Engineer: A phenylalanine near the end of the target chain sits among tyrosines and isoleucines at the site we want to bind. The protein is an HNH endonuclease from Clostridiaceae, and our binder is a helical minibinder of 63 residues.

Target: MAQRSLRPCKQRGCKNLTRDITGYCLEHIHIYEERKAQRNKHYDKRIRYNKDKKYTKFYHSKEWERLREDILKTYNGIDIYSYYIENKIVIANTVHHIEEIKDNWDKRLDVDNLFPLSDVTHNNIHSLYSKDKKETQRLLVELLERFIKQFGISPLP

Starting binder: MTAEEIIEQLRELAPENAKRFEKYEARRKSRKGLSKEEEEKLERQLAFFEKMLKDIQRRLRRQ

Predicted starting complex, target first:
């Protein structure tokens, strides 16, 4: 392999020579590393900010608000989890994404991914996700399919 | 079950649905009545809640 040419350190006032690709000598390579880390930190913050903005925009979109209302109407406002797991008739007032939109954006409007819940049950579901997300998701899919079959629910177009 | 029996059981469990059904029942008994479409929708919704109430009762008896 060709050896890199020897050149002055990029640090202002430094008289050391270096062959390093960064252009910094051993005394000053930490400056490059610090700047690189700071650029990476800034890039990561911007990516997170843009993703959060995307999700907030979605939840305030008319497309979502309309679908949310249609889902609640489709299931007659019933919290399906309370119905099967607690043997209670409870009013649903939110629509939960079984696969969260941060984990699967493409399913954000899929009717099969939307589950009617009360606010109280919704909070409990988040706790269950923390303990075993995949098992809780599998349970919700099963309960939704059971409710649709048991009551002859017509899926949204 | 009769519509009145379903509504009575719903008053505590799903009061907004019970209120809606009471309004429809009052309109049904009025001179103007309900359209065919309104009658069919009401009948489907009452059947839905009756099925839920009976299913819960059945499950509790098995425990």
């Amino acid at each position: 392999m060709a050896q890199r040419s020897l050149r002055p350190c990029k640090q202002r006032g430094c008289k050391n020579l270096t062959r390093d690709i960064t252009g910094y000598c051993l005394e000053h390579i930490h400056i490059y590393e610090e700047r690189k880390a700071q650029r990476n930190k800034h890039y990561d913050k911007r990516i997170r900010y843009n993703k959060d903005k995307k999700y907030t925009k979605f939840y305030h979109s008319k497309e979502w608000e309309r679908l949310r209302e249609d889902i609640l109407k489709t299931y007659n406002g019933i919290d399906i989890y309370s119905y099967y797991i607690e043997n209670k008739i409870v009013i649903a007032n939110t629509v939960h994404h079984i696969e969260e939109i941060k984990d699967n954006w493409d399913k954000r409007l899929d009717v099969d991914n939307l589950f009617p819940l009360s606010d109280v049950t919704h909070n409990n579901i988040h706790s269950l996700y923390s303990k075993d997300k995949k098992e809780t998701q599998r349970l919700l899919v099963e309960l939704l399919e059971r409710f649709i079959k048991q009551f002859g629910i017509s899926p949204l177009p | 079950m009769t519509a009145e029996e379903i509504i009575e059981q719903l008053r505590e469990l799903a009061p907004e649905n019970a209120k809606r059904f009471e309004k429809y029942e009052a309109r049904r008994k009025s001179r103007k009545g309900l359209s065919k479409e309104e009658e069919e929708k009401l009948e489907r919704q009452l059947a839905f809640f009756e099925k839920m109430l009976k299913d819960i009762q059945r499950r509790l008896r098995r425990q």

Analyst: That is the target's Phe151, which joins Ile78, Tyr83 and Ile89 in a largely nonpolar patch facing the binder's third helix. Every structure and binding change here is a computer prediction, with no laboratory measurement behind it. Residues we discuss up to position 63 are the binder's, and higher numbers are the target's.

Engineer: For the first trial, estimate whether p.Lys51Ala improves, impairs or maintains binding.

Analyst: It likely maintains it. Alanine gives up the lysine's hydrogen bond to the target's Gln150 backbone but still touches Phe151, so that bond looks dispensable. The starting sequence remains the working design.

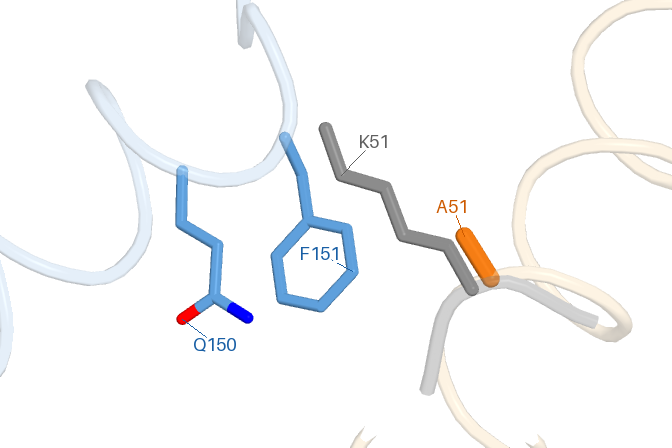
The p.Lys51Ala swap beside Gln150 and Phe151, with the old side chain gray, the new one orange and target residues blue. Here and below, any dashes link polar atoms that lie close in one sampled model; only those that persist from model to model count as bonds in the text.

Engineer: If we make p.Ala14Ser, p.Asn17Val and p.Met52Leu, do we lose affinity?

Analyst: No, we are predicted to gain it. Ser14, in a loop, adds a hydrogen bond to the target's Ile89 backbone. Val17 rests on Ile89 and Ile91, where asparagine only grazed Ile91. Leu52 keeps methionine's nonpolar partners and adds a backbone hydrogen bond to Tyr83. Any of these could contribute, and all three enter the working design.

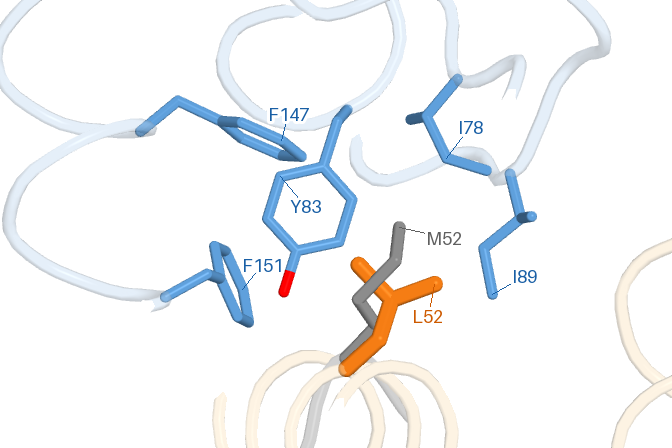
The p.Met52Leu swap among Ile78, Tyr83, Ile89 and Phe151.

Engineer: How would p.Ser14Gly with p.Phe48Gly change the interaction?

Analyst: It would weaken it greatly, by prediction. The binder's Phe48 lies against Asn76, Ile78, Phe147, Phe151 and Ile153, a surface glycine cannot cover, and position 14 loses its hold on Ile89. We keep neither.

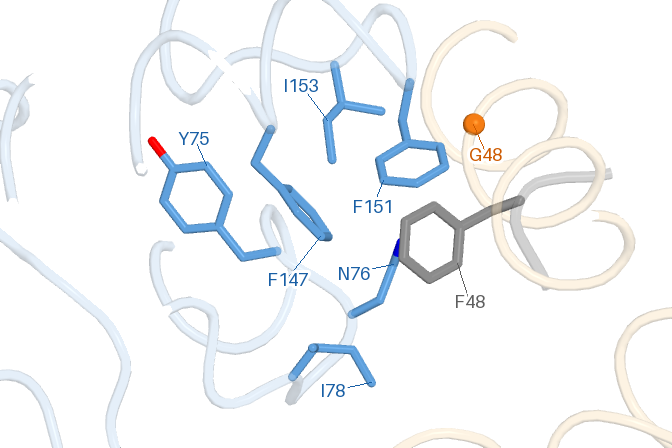
The p.Phe48Gly swap facing Ile78, Phe147, Phe151 and Ile153.

Engineer: Do p.Phe48Leu and p.Arg59Glu disrupt association with the target?

Analyst: Yes, severely in the prediction, and both are dropped. No reliable bound arrangement emerges, leaving no new contacts to inspect. The pair removes an aromatic ring and reverses the charge where arginine hydrogen-bonded to the target's Tyr83 backbone and Asn87. Either could matter.

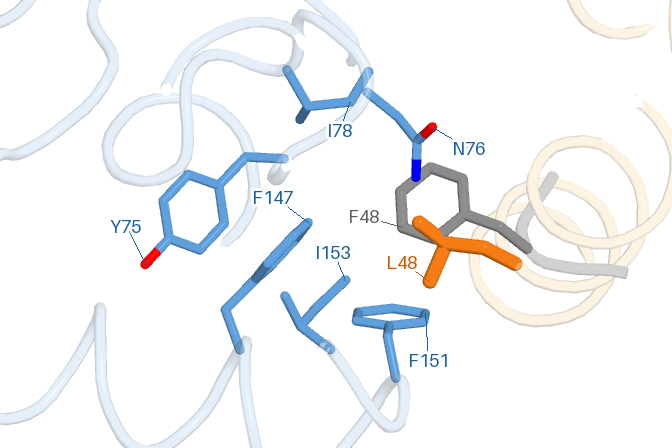
The p.Phe48Leu swap, overlaid on the earlier design's pose, near Ile78, Phe147 and Phe151.

Engineer: I'm worried p.Leu10Ile, p.Gln45Glu and p.Arg59Gln might wreck binding. Should I be?

Analyst: Yes, binding is predicted to worsen sharply, so we discard them. Positions 10 and 45 were only marginally in contact. The shorter Gln59 loses arginine's hydrogen bonds and its packing against the target's Tyr83, making it a plausible but unproven cause.

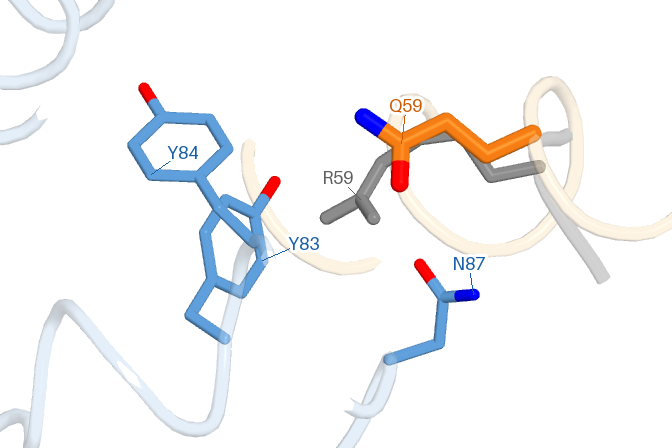
The p.Arg59Gln swap near Tyr83, Tyr84 and Asn87.

Engineer: What is your estimate for p.Leu13Ile, p.Leu52Tyr and p.Arg59Lys?

Analyst: They likely impair binding, and the working design stands. Lys59 preserves arginine's contacts, but Ile13 and the bulkier Tyr52 both lose packing against the target's Ile89, and Ser14's hydrogen bond there disappears. A looser fit around Ile89 may explain it.

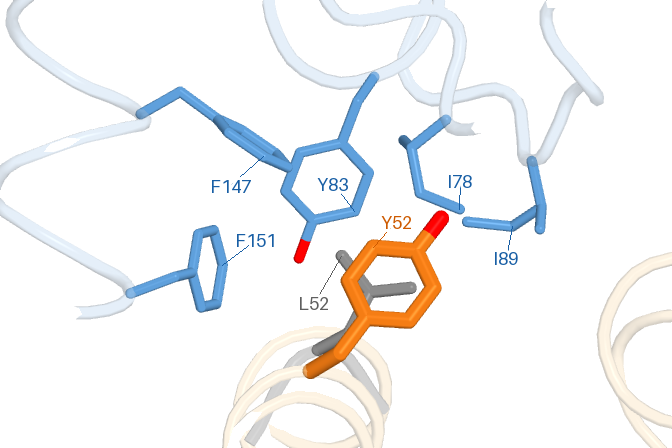
The p.Leu52Tyr swap among Ile78, Tyr83, Ile89 and Phe151.

Engineer: Do we lose affinity with p.Ser14Tyr and p.Asp55Leu?

Analyst: Yes, predicted affinity falls, so neither stays. Tyr14 lies against the target's Lys88 and Ile89, and Leu55 against Gln150 and Phe151. That packing apparently fails to repay the lost hydrogen bonds, from serine to Ile89 and from aspartate to Tyr83 and Gln150.

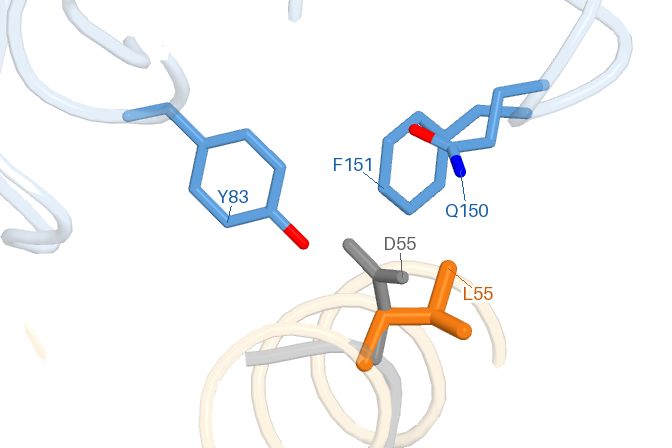
The p.Asp55Leu swap beside Tyr83, Gln150 and Phe151.

Engineer: What would p.Val17Asn with p.Phe48Leu do to the interaction?

Analyst: They would be expected to weaken it. Of the ring's partners on the target, Leu48 retains only Asn76, while polar Asn17 lets go of Ile89. Both swaps uncover nonpolar surface, and we leave them behind.

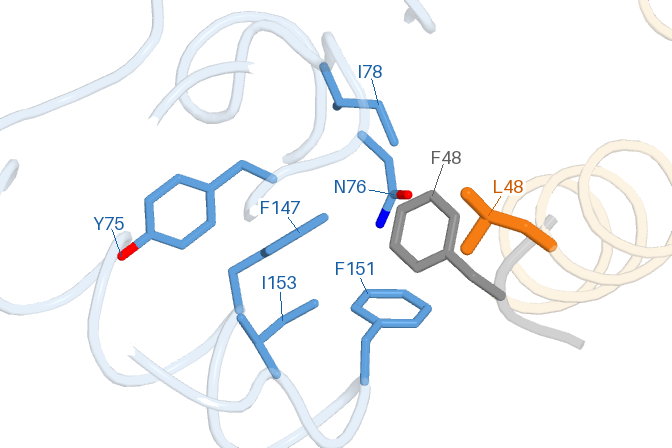
The p.Phe48Leu swap facing Asn76, Ile78, Phe147 and Phe151.

Engineer: Is association disrupted by p.Phe48Asn and p.Lys51Ile?

Analyst: Yes, it is predicted to suffer badly, with no dependable placement of the binder. Since position 51 tolerated alanine, I suspect the small, polar asparagine facing the target's aromatic rings, though isoleucine may contribute. Both are set aside.

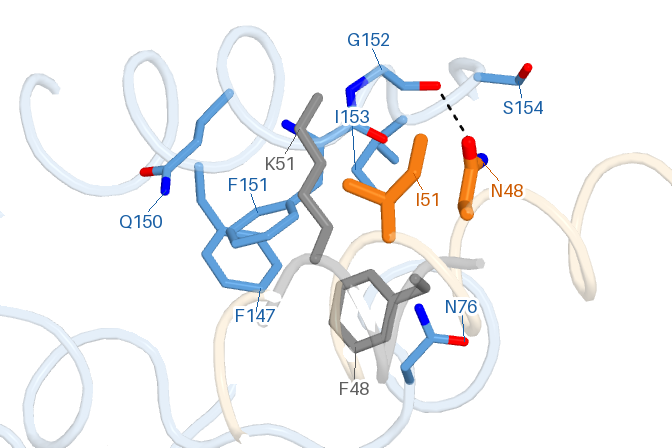
The p.Phe48Asn and p.Lys51Ile swaps near Phe147, Gln150 and Phe151.

Engineer: Should I worry about p.Glu16Val, p.Leu52Tyr and p.Asp55Leu?

Analyst: Yes, predicted binding is far worse, and none is kept. Glu16 had rested on the target's Ile91, Leu52 on the nonpolar patch, and Asp55 had bonded to Tyr83 and Gln150. Without a credible modelled complex, I cannot apportion the loss.

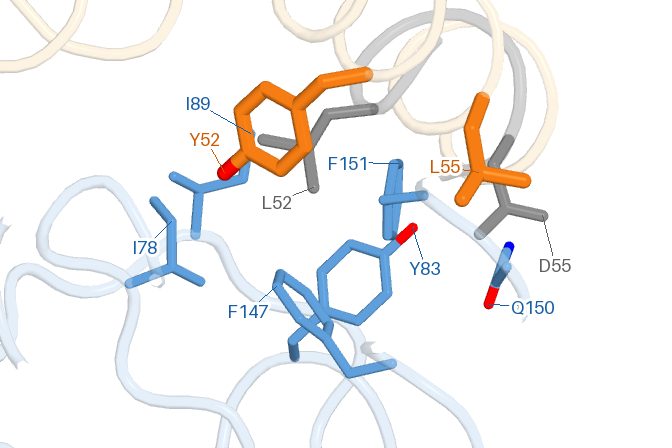
The p.Leu52Tyr and p.Asp55Leu swaps near Ile78, Tyr83, Gln150 and Phe151.

Engineer: Estimate the effect of p.Leu52Gln alone.

Analyst: It likely impairs binding heavily, so leucine stays. Glutamine still touches the target's Tyr83 and Phe151 but loses Ile78 and Ile89. A polar amide seems poorly suited to the space between those isoleucines.

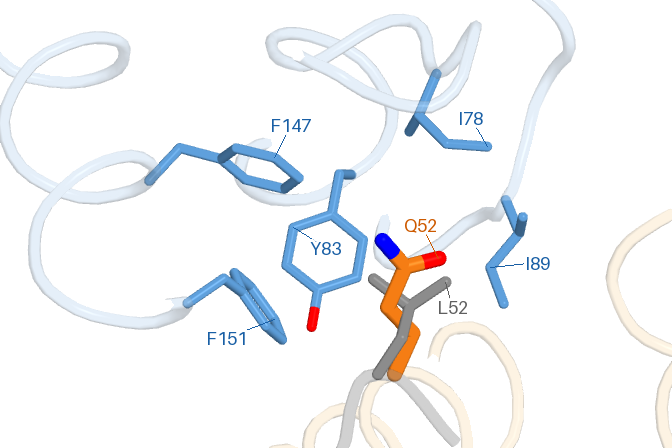
The p.Leu52Gln swap among Ile78, Tyr83, Ile89 and Phe151.

Engineer: Does p.Glu25Trp cost us affinity?

Analyst: No, the prediction shows a gain, and Trp25 joins the working design. Neither side chain at this second-helix position makes lasting contact with the target. The binder's Leu10 now packs against Ile89, but the contacts don't really explain the improvement.

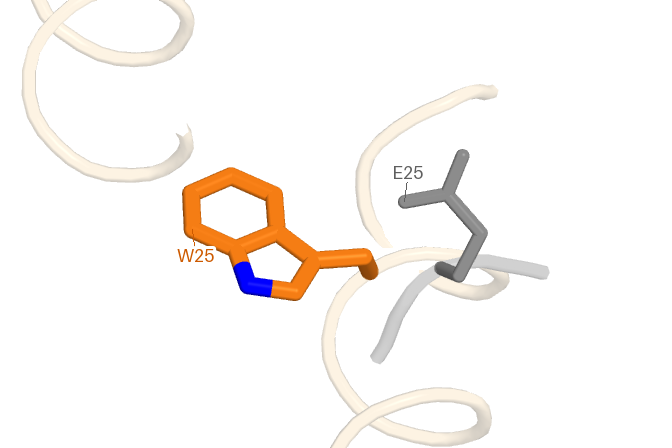
The p.Glu25Trp swap, with no target residue close enough to draw.

Engineer: How would the interaction respond to p.Glu16Phe, p.Val17Ala and p.Leu52Met?

Analyst: It is predicted to weaken greatly, so this trial is not carried forward. Val17, which by now reaches the target's Ile78 as well as Ile89 and Ile91, loses them all as alanine. Phe16 only brushes Ile91, and Met52 gives up Phe147 and the backbone bond to Tyr83.

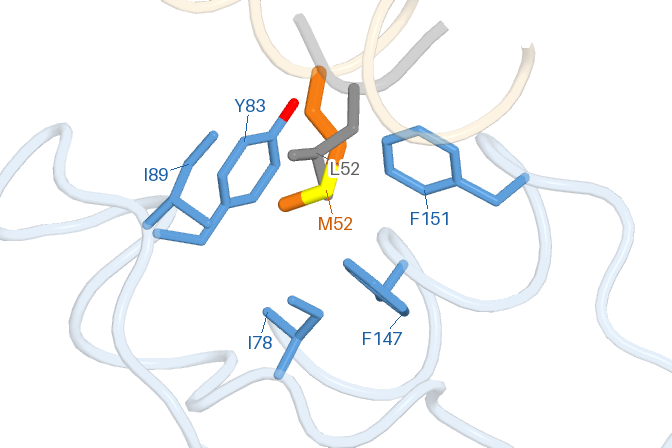
The p.Leu52Met swap among Ile78, Tyr83, Phe147 and Phe151.

Engineer: Does p.Arg20Ser disrupt association?

Analyst: No, association looks essentially unaffected in the prediction. Serine hardly reaches the target's Ile91, where arginine lay, suggesting this contact adds little. The working design keeps Arg20.

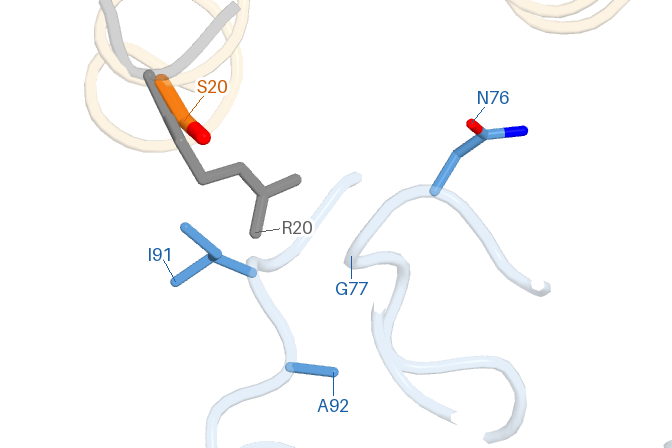
The p.Arg20Ser swap near Asn76, Gly77 and Ile91.

Engineer: Might p.Leu52Lys wreck binding?

Analyst: Yes, binding is predicted to worsen drastically, and no trustworthy complex forms. Lysine would put a charge where leucine nestles among the target's isoleucines and aromatic rings, and burying it is probably costly. Leucine stays.

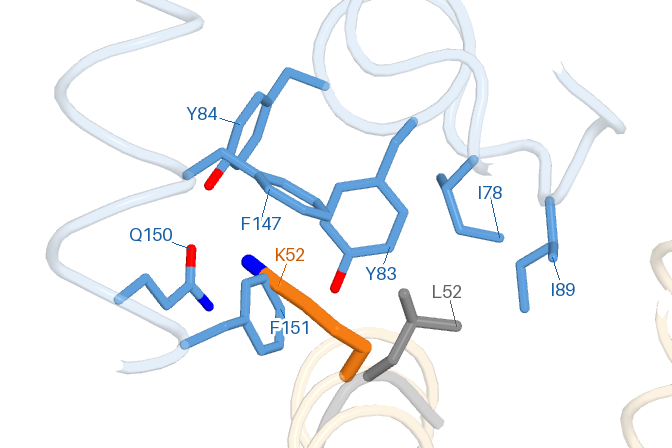
The p.Leu52Lys swap, overlaid on the earlier design's pose, among Ile78, Tyr83, Ile89 and Phe151.

Engineer: Is p.Leu60Met likely to improve, impair or maintain binding?

Analyst: It likely maintains it. Both side chains just skim the target's Asn87 at the edge of the interface, so little changes. We retain leucine.

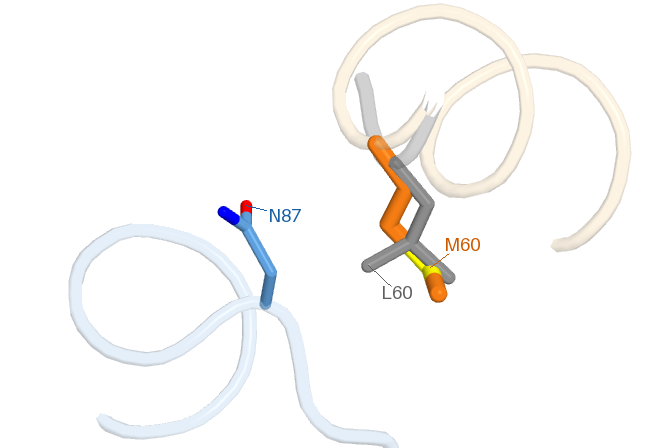
The p.Leu60Met swap beside Asn87.

Engineer: If we make p.Asp55Asn, does affinity fall?

Analyst: No, predicted affinity is about the same. Asparagine keeps the hydrogen bond to the target's Gln150 and loses the one to Tyr83, so neither that bond nor the negative charge appears essential. Asp55 remains.

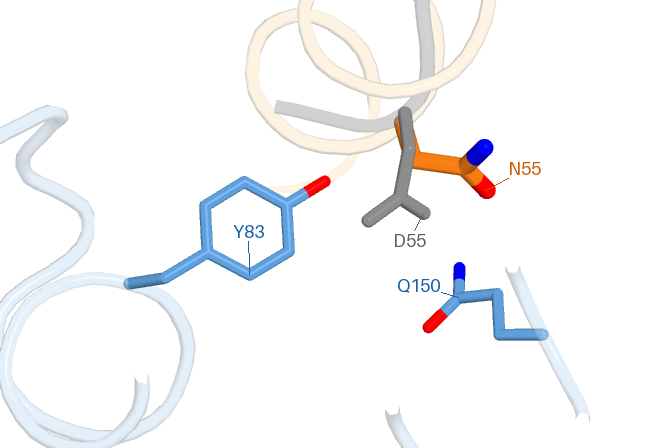
The p.Asp55Asn swap beside Tyr83 and Gln150.

Engineer: How would p.Lys41Asp with p.Ile56Tyr change the interaction?

Analyst: They would strengthen it, by prediction, and both are adopted. Tyr56 keeps isoleucine's packing against the target's Tyr83, Asn87, Lys88 and Ile89, and adds a hydrogen bond to the Asn87 backbone. The binder's Arg20, Gln45 and Phe49 also engage Asn76. Position 41 stays clear of the target, so tyrosine is the more obvious explanation, but this trial doesn't separate them.

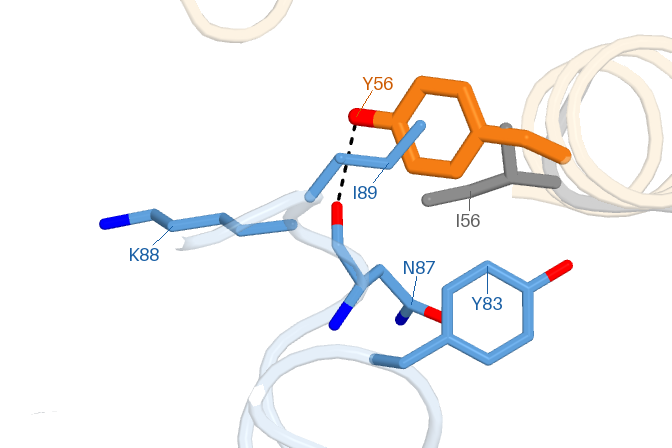
The p.Ile56Tyr swap against Tyr83, Asn87, Lys88 and Ile89.

Engineer: Which design is best overall?

Analyst: The one carrying p.Ala14Ser, p.Asn17Val, p.Glu25Trp, p.Lys41Asp, p.Met52Leu and p.Ile56Tyr. It is predicted to bind far better than the start, with a confidently modelled interface.

Final binder: MTAEEIIEQLRELSPEVAKRFEKYWARRKSRKGLSKEEEEDLERQLAFFEKLLKDYQRRLRRQ

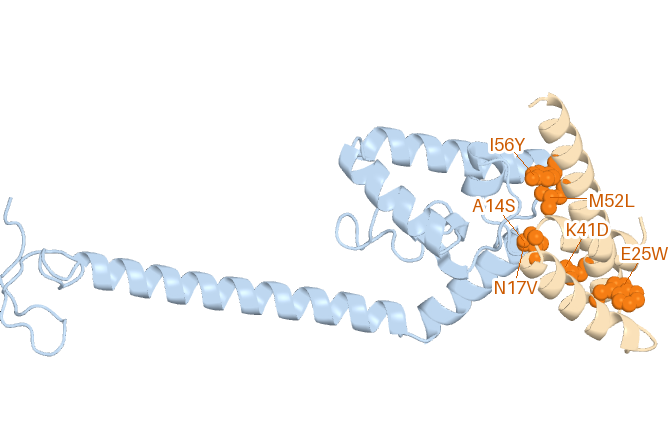
The whole final complex, with the target pale blue, the binder pale orange and side chains that differ from the start as orange spheres.

Engineer: So what does this target want from a binder?

Analyst: The predictions favor nonpolar coverage of its Ile78, Tyr83, Ile89 and Phe151, through leucine at binder position 52 and phenylalanine at 48, with valine at 17 extending onto Ile91. Around that core they favor hydrogen bonding: Ser14 to the Ile89 backbone, aspartate or asparagine at 55 to Gln150, Tyr56 to the Asn87 backbone, and Arg59 to the Tyr83 backbone and Asn87. Positions 20, 51 and 60 each tolerated a swap, while the benefit of Trp25 remains unexplained.

The clearest thing to avoid is a polar or charged side chain at 52, where glutamine and lysine each sharply lowered predicted binding on their own. Shrinking Phe48, replacing Val17 or Arg59, and putting leucine at 55 also look unfavorable, though those swaps always came with others.